# Design review of a minibinder against a Caenorhabditis bZIP domain-containing protein

A cysteine, with alanines, threonines and a methionine nearby, sat midway along the helical binding site on the target, a bZIP domain-containing protein from Caenorhabditis. The starting design, a 64-residue minibinder, laid two helices along this site. None of the binders was made or assayed, so every structure and outcome described here was computed.

Target sequence: MIPLPDLSLKSCKTVEEQERRRQEYERQKEEKRIRYEAAKLRMKIARRRRAQERARRRKMRKTQHELIMIKARDTMLQCQRTARVCIEVEVVKQIRKAERRRQKMEMELMEQELLKALGLSENSNEKTIEKLPPEMKD

Starting binder sequence: MREMIRTAKAFIRLASRAIRNSDDGEDRRRLKRGLRQMKRPHRELKRLNRELNRVLGLPDSDDD

The predicted pose of the binder on its target:
């Protein structure tokens, strides 16, 4: 039961101290590994959250863009309906103008025929026939 | 969008020309009513274009 002085006092403490330091080193190494893996996971989660936020903003912008274009289309259709009224008024005006021109030409033709008939009726002689030479003028 | 705005402006010019060339008071009044009714949608298209530029992150452009 007598401990060897060199082994029991100094050697045992030295061996215990070396083992304690080794265990502490391994514990610190494991702790560093755990912190590294935790930081890596946090970065992965943060990247996923940022990607989800970008995707949500992109979807919102796309939805807003589609809504604005639908409103613009409906607004343009209202403008087109109104523009058709303006075009119809102008078309009717052109038709009336063409009809007045046609009636004027018909009146002028009828007046020419009346004057011709009166000239033939007033003059028994056919001056037009005598005054119209054959196709000698070219 | 800009094509729609340009087209609406062209319709307004067409109506203005027809008003100047009108020789019938009833036609002129009808055309003026139509012109007023086209100006409102034209302004709305310009407003929608500004909103679209804001959504897309583009700078506001003049809307002449």
């Amino acid at each position: 039961m007598i401990p060897l002085p060199d082994l029991s006092l100094k050697s045992c403490k030295t061996v215990e101290e070396q083992e304690r330091r080794r265990q502490e080193y391994e514990r610190q190494k494991e702790e560093k590994r755990i912190r590294y893996e935790a930081a890596k996971l946090r970065m992965k989660i943060a990247r996923r959250r940022r990607a989800q936020e970008r995707a949500r903003r992109r979807k919102m912008r796309k939805t807003q863009h589609e809504l604005i274009m639908i409103k613009a289309r409906d607004t343009m259709l209202q403008c087109q309906r109104t523009a058709r009224v303006c075009i119809e008024v102008e078309v009717v005006k052109q038709i009336r103008k063409a009809e007045r021109r046609r009636q004027k030409m018909e009146m002028e033709l009828m007046e020419q025929e009346l004057l011709k008939a009166l000239g033939l009726s007033e003059n028994s002689n056919e001056k037009t026939i005598e005054k119209l030479p054959p196709e000698m003028k070219d | 969008m800009r094509e729609m705005i340009r087209t609406a402006k062209a319709f307004i010019r067409l109506a203005s020309r027809a008003i100047r060339n009108s020789d019938d008071g009833e036609d002129r009044r009808r055309l003026k009513r139509g012109l007023r009714q086209m100006k409102r949608p034209h302004r709305e298209l310009k407003r929608l274009n500004r909103e679209l530029n804001r959504v897309l992150g583009l700078p506001d452009s003049d809307d002449d």

All changes were to the binder, and each mutant was built on the best design so far and compared with it.

1. The change p.Glu51Trp replaced a glutamate in the binder's second helix that rested against target Ile68. For this binder, it was predicted to hinder binding and was dropped. The mutant could not be placed reliably on the target, so its contacts were unknown. The rigid indole may have fitted poorly where a flexible side chain had lain.

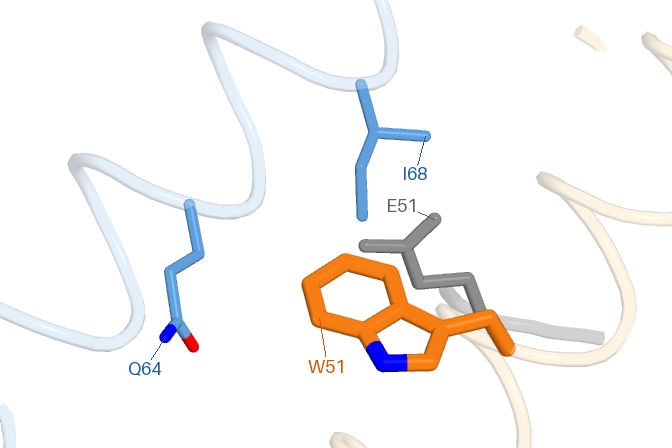
The p.Glu51Trp mutant laid onto the earlier design's pose, with the old side chain gray, the new one orange, and target Gln64 and Ile68 blue. Throughout, dashed lines are the polar contacts of just the one model drawn; the text goes by what most predictions agree on, which may be fewer bonds.

2. In the first helix, p.Ala18Lys lengthened an alanine that only grazed target Glu90. In this mutant the modelled interaction with the target was weakened, and the alanine stayed. No dependable binding geometry emerged. Lysine could in principle have paired with Glu90, but the cost of confining a charge near target Cys86 may have outweighed that attraction.

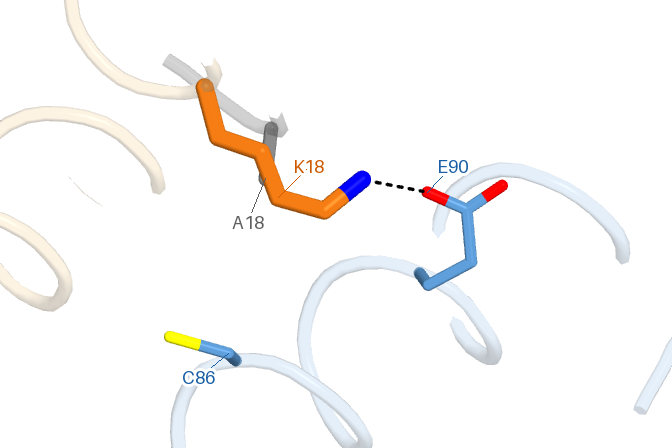
Binder p.Ala18Lys beside target Cys86 and Glu90.

3. The change p.Leu31Tyr altered a second-helix leucine seated against target Cys86 and Val89. The mutant's predicted affinity for the target decreased, and it was set aside. Its position on the target was uncertain. A plausible reading was that tyrosine's flat ring and hydroxyl suited this small nonpolar patch less well than leucine did.

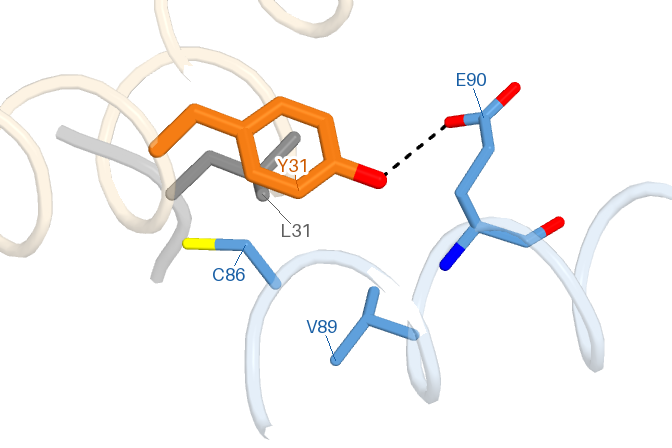
Binder p.Leu31Tyr with target Cys86, Val89 and Glu90.

4. At the end of the second helix, p.Leu56Asn replaced a leucine that had no consistent contact with the target. The change appeared beneficial to predicted binding, and this mutant became the best design so far. Asn56 merely brushed target His65, too little to explain the gain. Asparagine often suits the end of a helix, so the effect may have arisen within the binder.

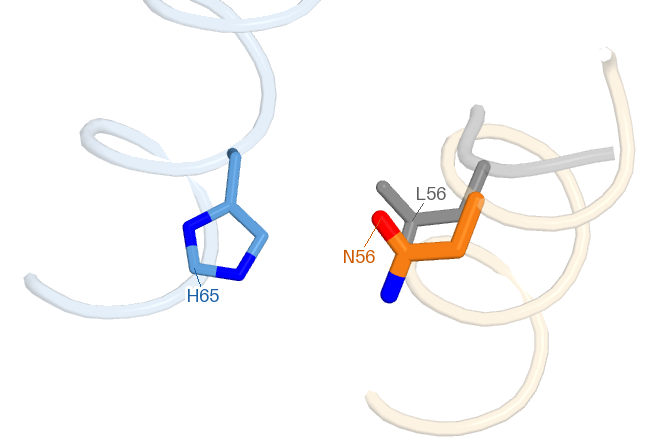
Binder p.Leu56Asn next to target His65.

5. The change p.Glu44Ser shortened a second-helix glutamate that lay against target Thr75. The mutant was predicted to bind far more loosely than the best design so far and was discarded. No trustworthy arrangement of the complex was found. Serine has less reach and a lower helix propensity than glutamate, and either could have mattered.

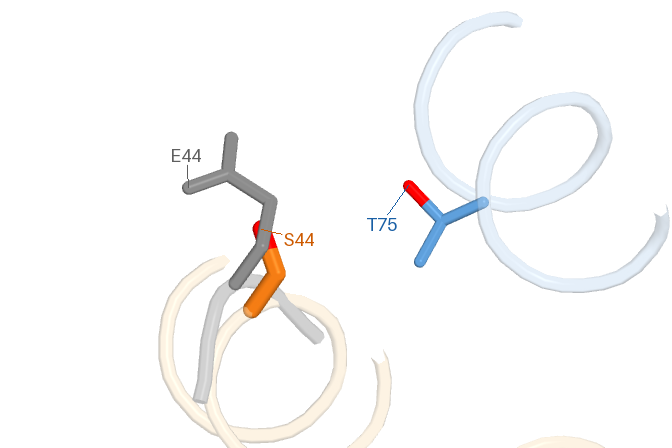
Binder p.Glu44Ser next to target Thr75.

6. With p.Leu31His, an imidazole replaced the binder leucine that met target Cys86 and Val89. The model indicated severely impaired binding, so leucine was retained. There was no reliable complex to inspect. Taken with the tyrosine mutant, this suggested that the patch favored an aliphatic side chain over a ring bearing polar atoms.

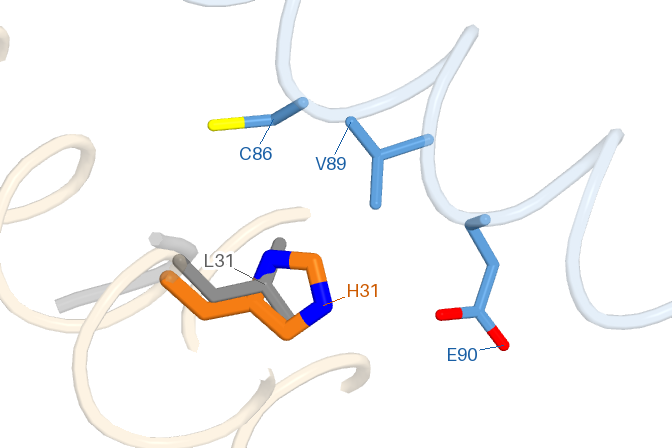
Binder p.Leu31His with target Cys86, Val89 and Glu90.

7. In the binder's tail, p.Asp62Ser removed an aspartate that leaned on target Arg57 and formed salt bridges with it and target Arg61. For this binder, the change was computed to be binding-neutral and was not kept. Ser62 made no lasting contact. The lost salt bridges had probably contributed little, as is common for exposed charges on a mobile segment.

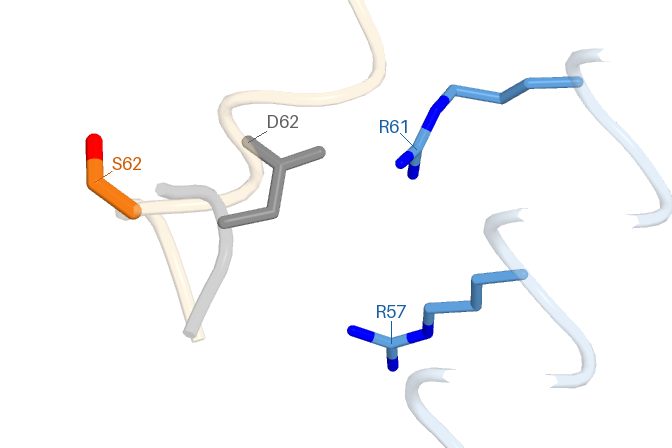
Binder p.Asp62Ser with target Arg57 and Arg61.

8. The change p.Gln37Lys put a positive charge on the second helix, where glutamine had skimmed target Thr82. In this mutant the predicted interaction was preserved, and glutamine stayed. Lys37 touched Thr82 just as lightly, consistent with a peripheral position that accepted either long polar side chain.

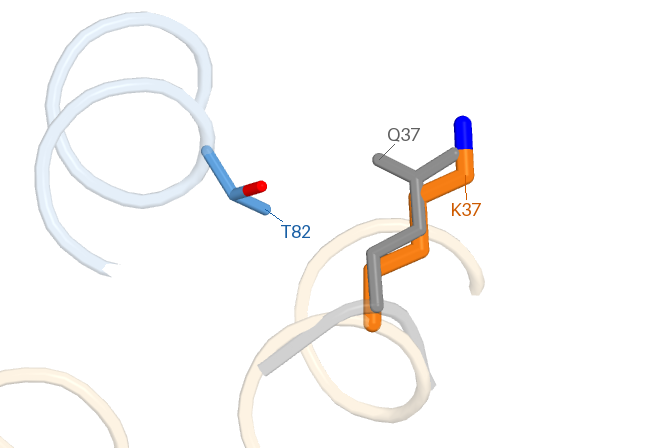
Binder p.Gln37Lys beside target Thr82.

9. The mutant p.Ala18Phe + p.Met38Leu altered both helices. Binder Ala18 had scarcely reached target Glu90, while binder Met38 had covered target Cys79, Thr82 and Ala83. Predicted affinity increased, and both changes joined Asn56 in the best design so far. Phe18 spread across target Cys86, Ile87 and Glu90, and Leu38 kept Cys79 and Thr82 but gave up Ala83. The added nonpolar coverage from the ring was a plausible cause, but leucine's lower flexibility could also have helped, and neither change was tried alone.

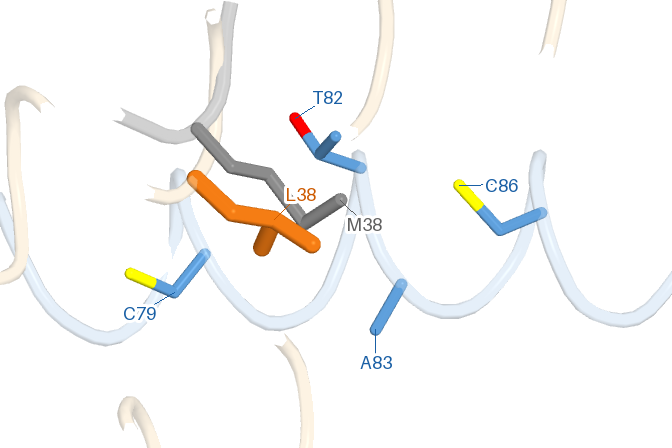
Binder p.Met38Leu with target Cys79, Thr82, Ala83 and Cys86.

10. The change p.Ala15Val enlarged a first-helix alanine in faint contact with target Cys86. It appeared inconsequential for modelled binding and was not carried forward. Val15 did settle against Cys86. Any benefit may have been offset by the lower helix propensity of a beta-branched residue. A salt bridge also formed elsewhere, between binder Asp60 and target Arg58.

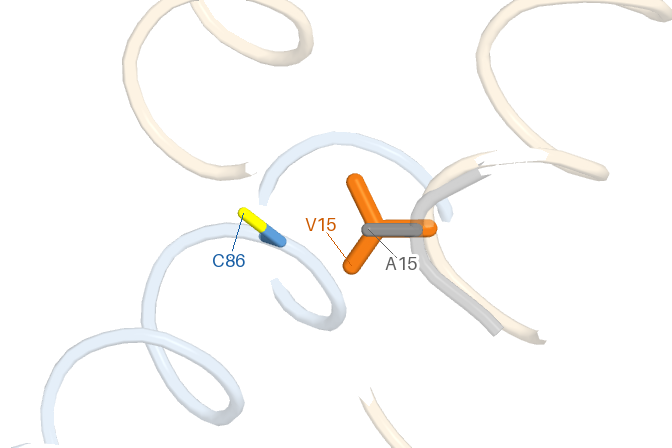
Binder p.Ala15Val next to target Cys86.

11. The mutant p.Glu51Leu + p.Val55Leu changed the late turns of the second helix, where Glu51 met target Ile68 and Val55 met target Arg61 and Gln64. Its expected binding was on par with the best design so far, which stood. Leu51 only grazed Ile68, whereas Leu55 kept the valine's partners and added target His65. A small loss and a small gain may have cancelled, or neither may have mattered.

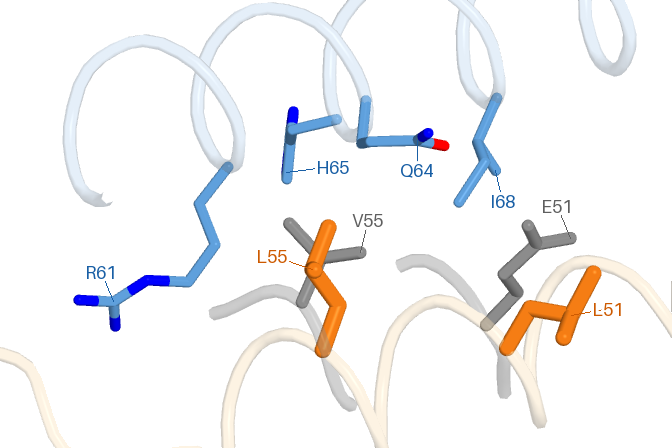
Binder p.Glu51Leu + p.Val55Leu with target Arg61, Gln64, His65 and Ile68.

12. The mutant p.Phe18Leu + p.Asp23Glu replaced the ring lying over target Cys86, Ile87 and Glu90, along with a loop aspartate salt-bridged to target Arg100. The model reported unaltered binding, and neither change was adopted. Leu18 held Cys86 and Glu90 but lost Ile87, and Glu23 traded the salt bridge for glancing contact with target Lys93 and Lys97. Unless the changes compensated for each other, neither the aromatic ring nor that salt bridge was essential.

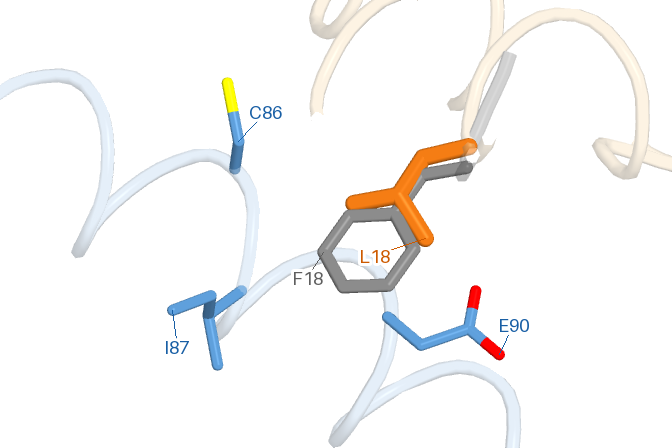
Binder p.Phe18Leu with target Cys86, Ile87 and Glu90.

13. The change p.Gln37Lys recurred, now in the binder carrying Phe18 and Leu38, where the glutamine still made only slight contact with target Thr82. For this binder, it was predicted to be binding-neutral and was left out. This time Lys37 lay more fully against Thr82, which suggested that closer contact at this edge counted for little.

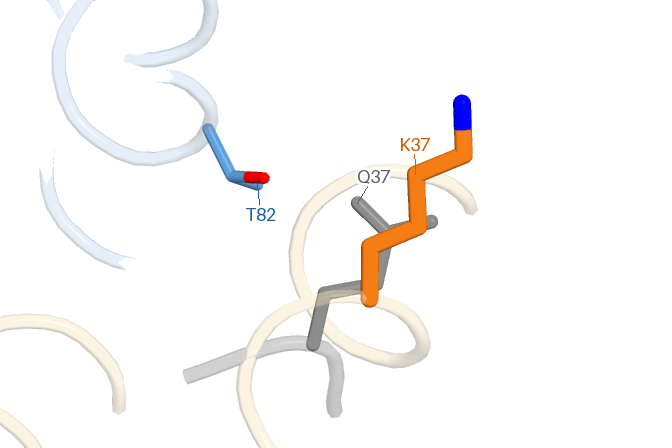
Binder p.Gln37Lys and target Thr82.

14. The change p.Glu44Arg reversed the charge of the binder residue resting on target Thr75. In this mutant the computed interaction was preserved, and glutamate remained. Arg44 formed a hydrogen bond to Thr75. Since serine had fared so badly here, albeit in an earlier design, length or helix propensity seemed more important than the sign of the charge.

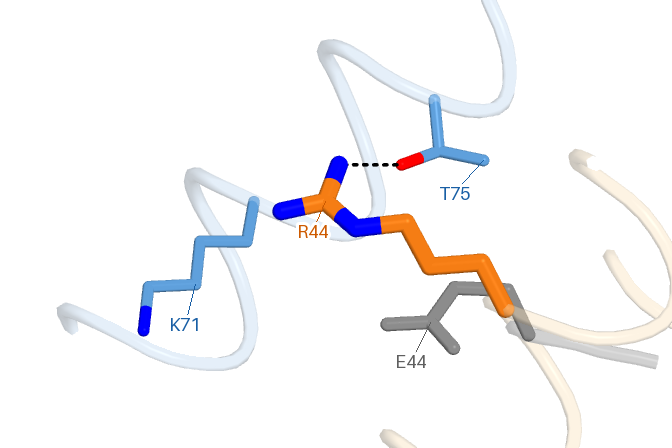
Binder p.Glu44Arg with target Lys71 and Thr75.

15. The mutant p.Arg30Met + p.Leu38Phe altered the second helix where Arg30 lay against target Val89 and Leu38 against target Cys79 and Thr82. Its predicted affinity decreased sharply, and it was rejected. The binder had no credible placement. Phenylalanine may have crowded a central position that accommodated methionine and leucine, but the loss of the arginine could not be excluded as the cause.

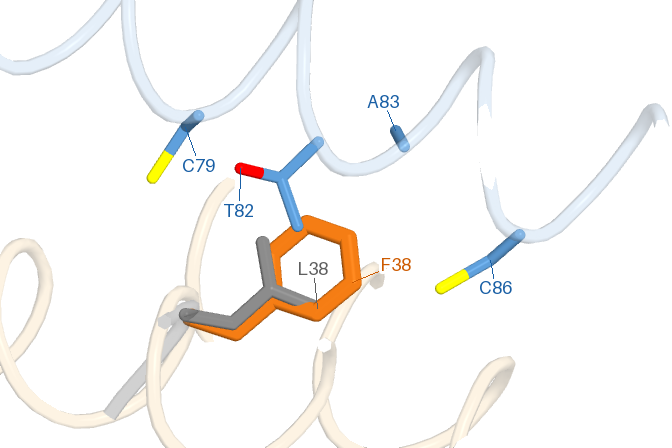
Binder p.Leu38Phe with target Cys79, Thr82, Ala83 and Cys86.

16. The mutant p.Met1Val + p.Leu45Arg replaced the binder's first residue, which touched target Ala72, and a second-helix leucine seated on target Ala72 and Thr75. The pair appeared highly detrimental to predicted binding and was dropped. The complex was too uncertain to read contacts from. Burying arginine's charge against an uncharged surface seemed the likelier cause, although the changes were not separated.

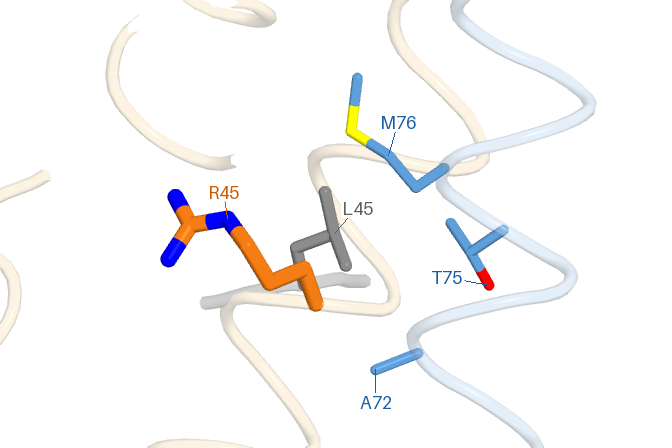
Binder p.Leu45Arg, with the mutant laid onto the earlier design's pose, near target Ala72, Thr75 and Met76.

17. The change p.Asn56Leu restored the original residue where the binder's asparagine brushed target His65. The model indicated unaltered binding, so Asn56 stayed. Leu56 now rested against His65, as it had not done consistently in the starting design. The earlier advantage of asparagine therefore did not carry over, and may have depended on the rest of the sequence.

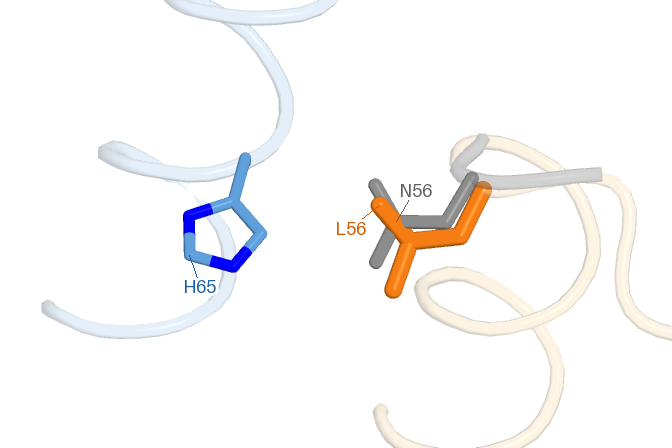
Binder p.Asn56Leu next to target His65.

18. The change p.Phe18Trp enlarged the first-helix ring covering target Cys86, Ile87 and Glu90. For this binder, it was predicted to be binding-neutral, and phenylalanine was retained. Trp18 kept those partners and added a backbone hydrogen bond with target Lys93. That lysine also gained a hydrogen bond with binder Ser22 and contact with binder Asp27, while binder Leu38 reached target Ala83. However, binder Phe11 lost target Met76, binder Leu14 lost target Ile87, and binder Asn21 lost its backbone hydrogen bond to Lys93. The larger ring seemed to redistribute contacts without a net gain.

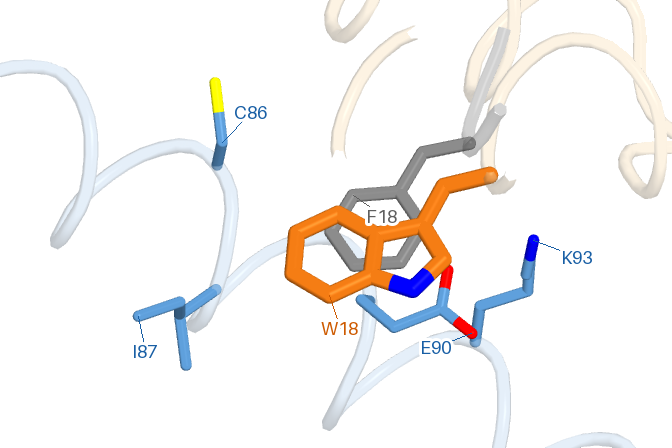
Binder p.Phe18Trp with target Cys86, Ile87, Glu90 and Lys93.

The best design overall was mutant 9, which carried p.Ala18Phe + p.Met38Leu + p.Leu56Asn. It was predicted to bind far better than the starting design, and its interface was modelled with moderate confidence.

Final binder sequence: MREMIRTAKAFIRLASRFIRNSDDGEDRRRLKRGLRQLKRPHRELKRLNRELNRVNGLPDSDDD

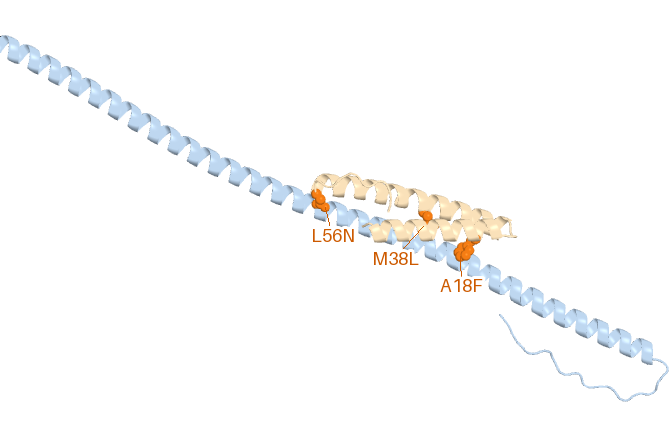
The whole final complex, with the target pale blue, the binder pale orange, and the side chains that differ from the start as orange spheres.

The predictions favored a largely nonpolar binder face running along the target helix from Ile68 to Val89. From the binder's first helix, Phe11 covered target Met76, Cys79, Gln80 and Ala83, and Phe18 covered target Cys86, Ile87 and Glu90. The second helix supplied Leu31, Leu38, Leu45, Leu48 and Leu52. Binder Phe11, Leu48 and Leu52 were never varied, so their importance rested on modelled contacts alone. The substitutions tried at binder positions 15, 23, 37, 55 and 62 made little apparent difference, and asparagine at 56 was favored in only one background.

At the binder positions that appeared to matter, the predictions favored a sizeable hydrophobic side chain at 18, leucine at 31 and 45, an aliphatic residue such as leucine at 38, and a long, helix-forming residue of either charge at 44. They disfavored lysine at 18, tyrosine or histidine at 31, serine at 44 and tryptophan at 51. On the weaker evidence of paired changes, they also argued against phenylalanine at 38 and arginine at 45.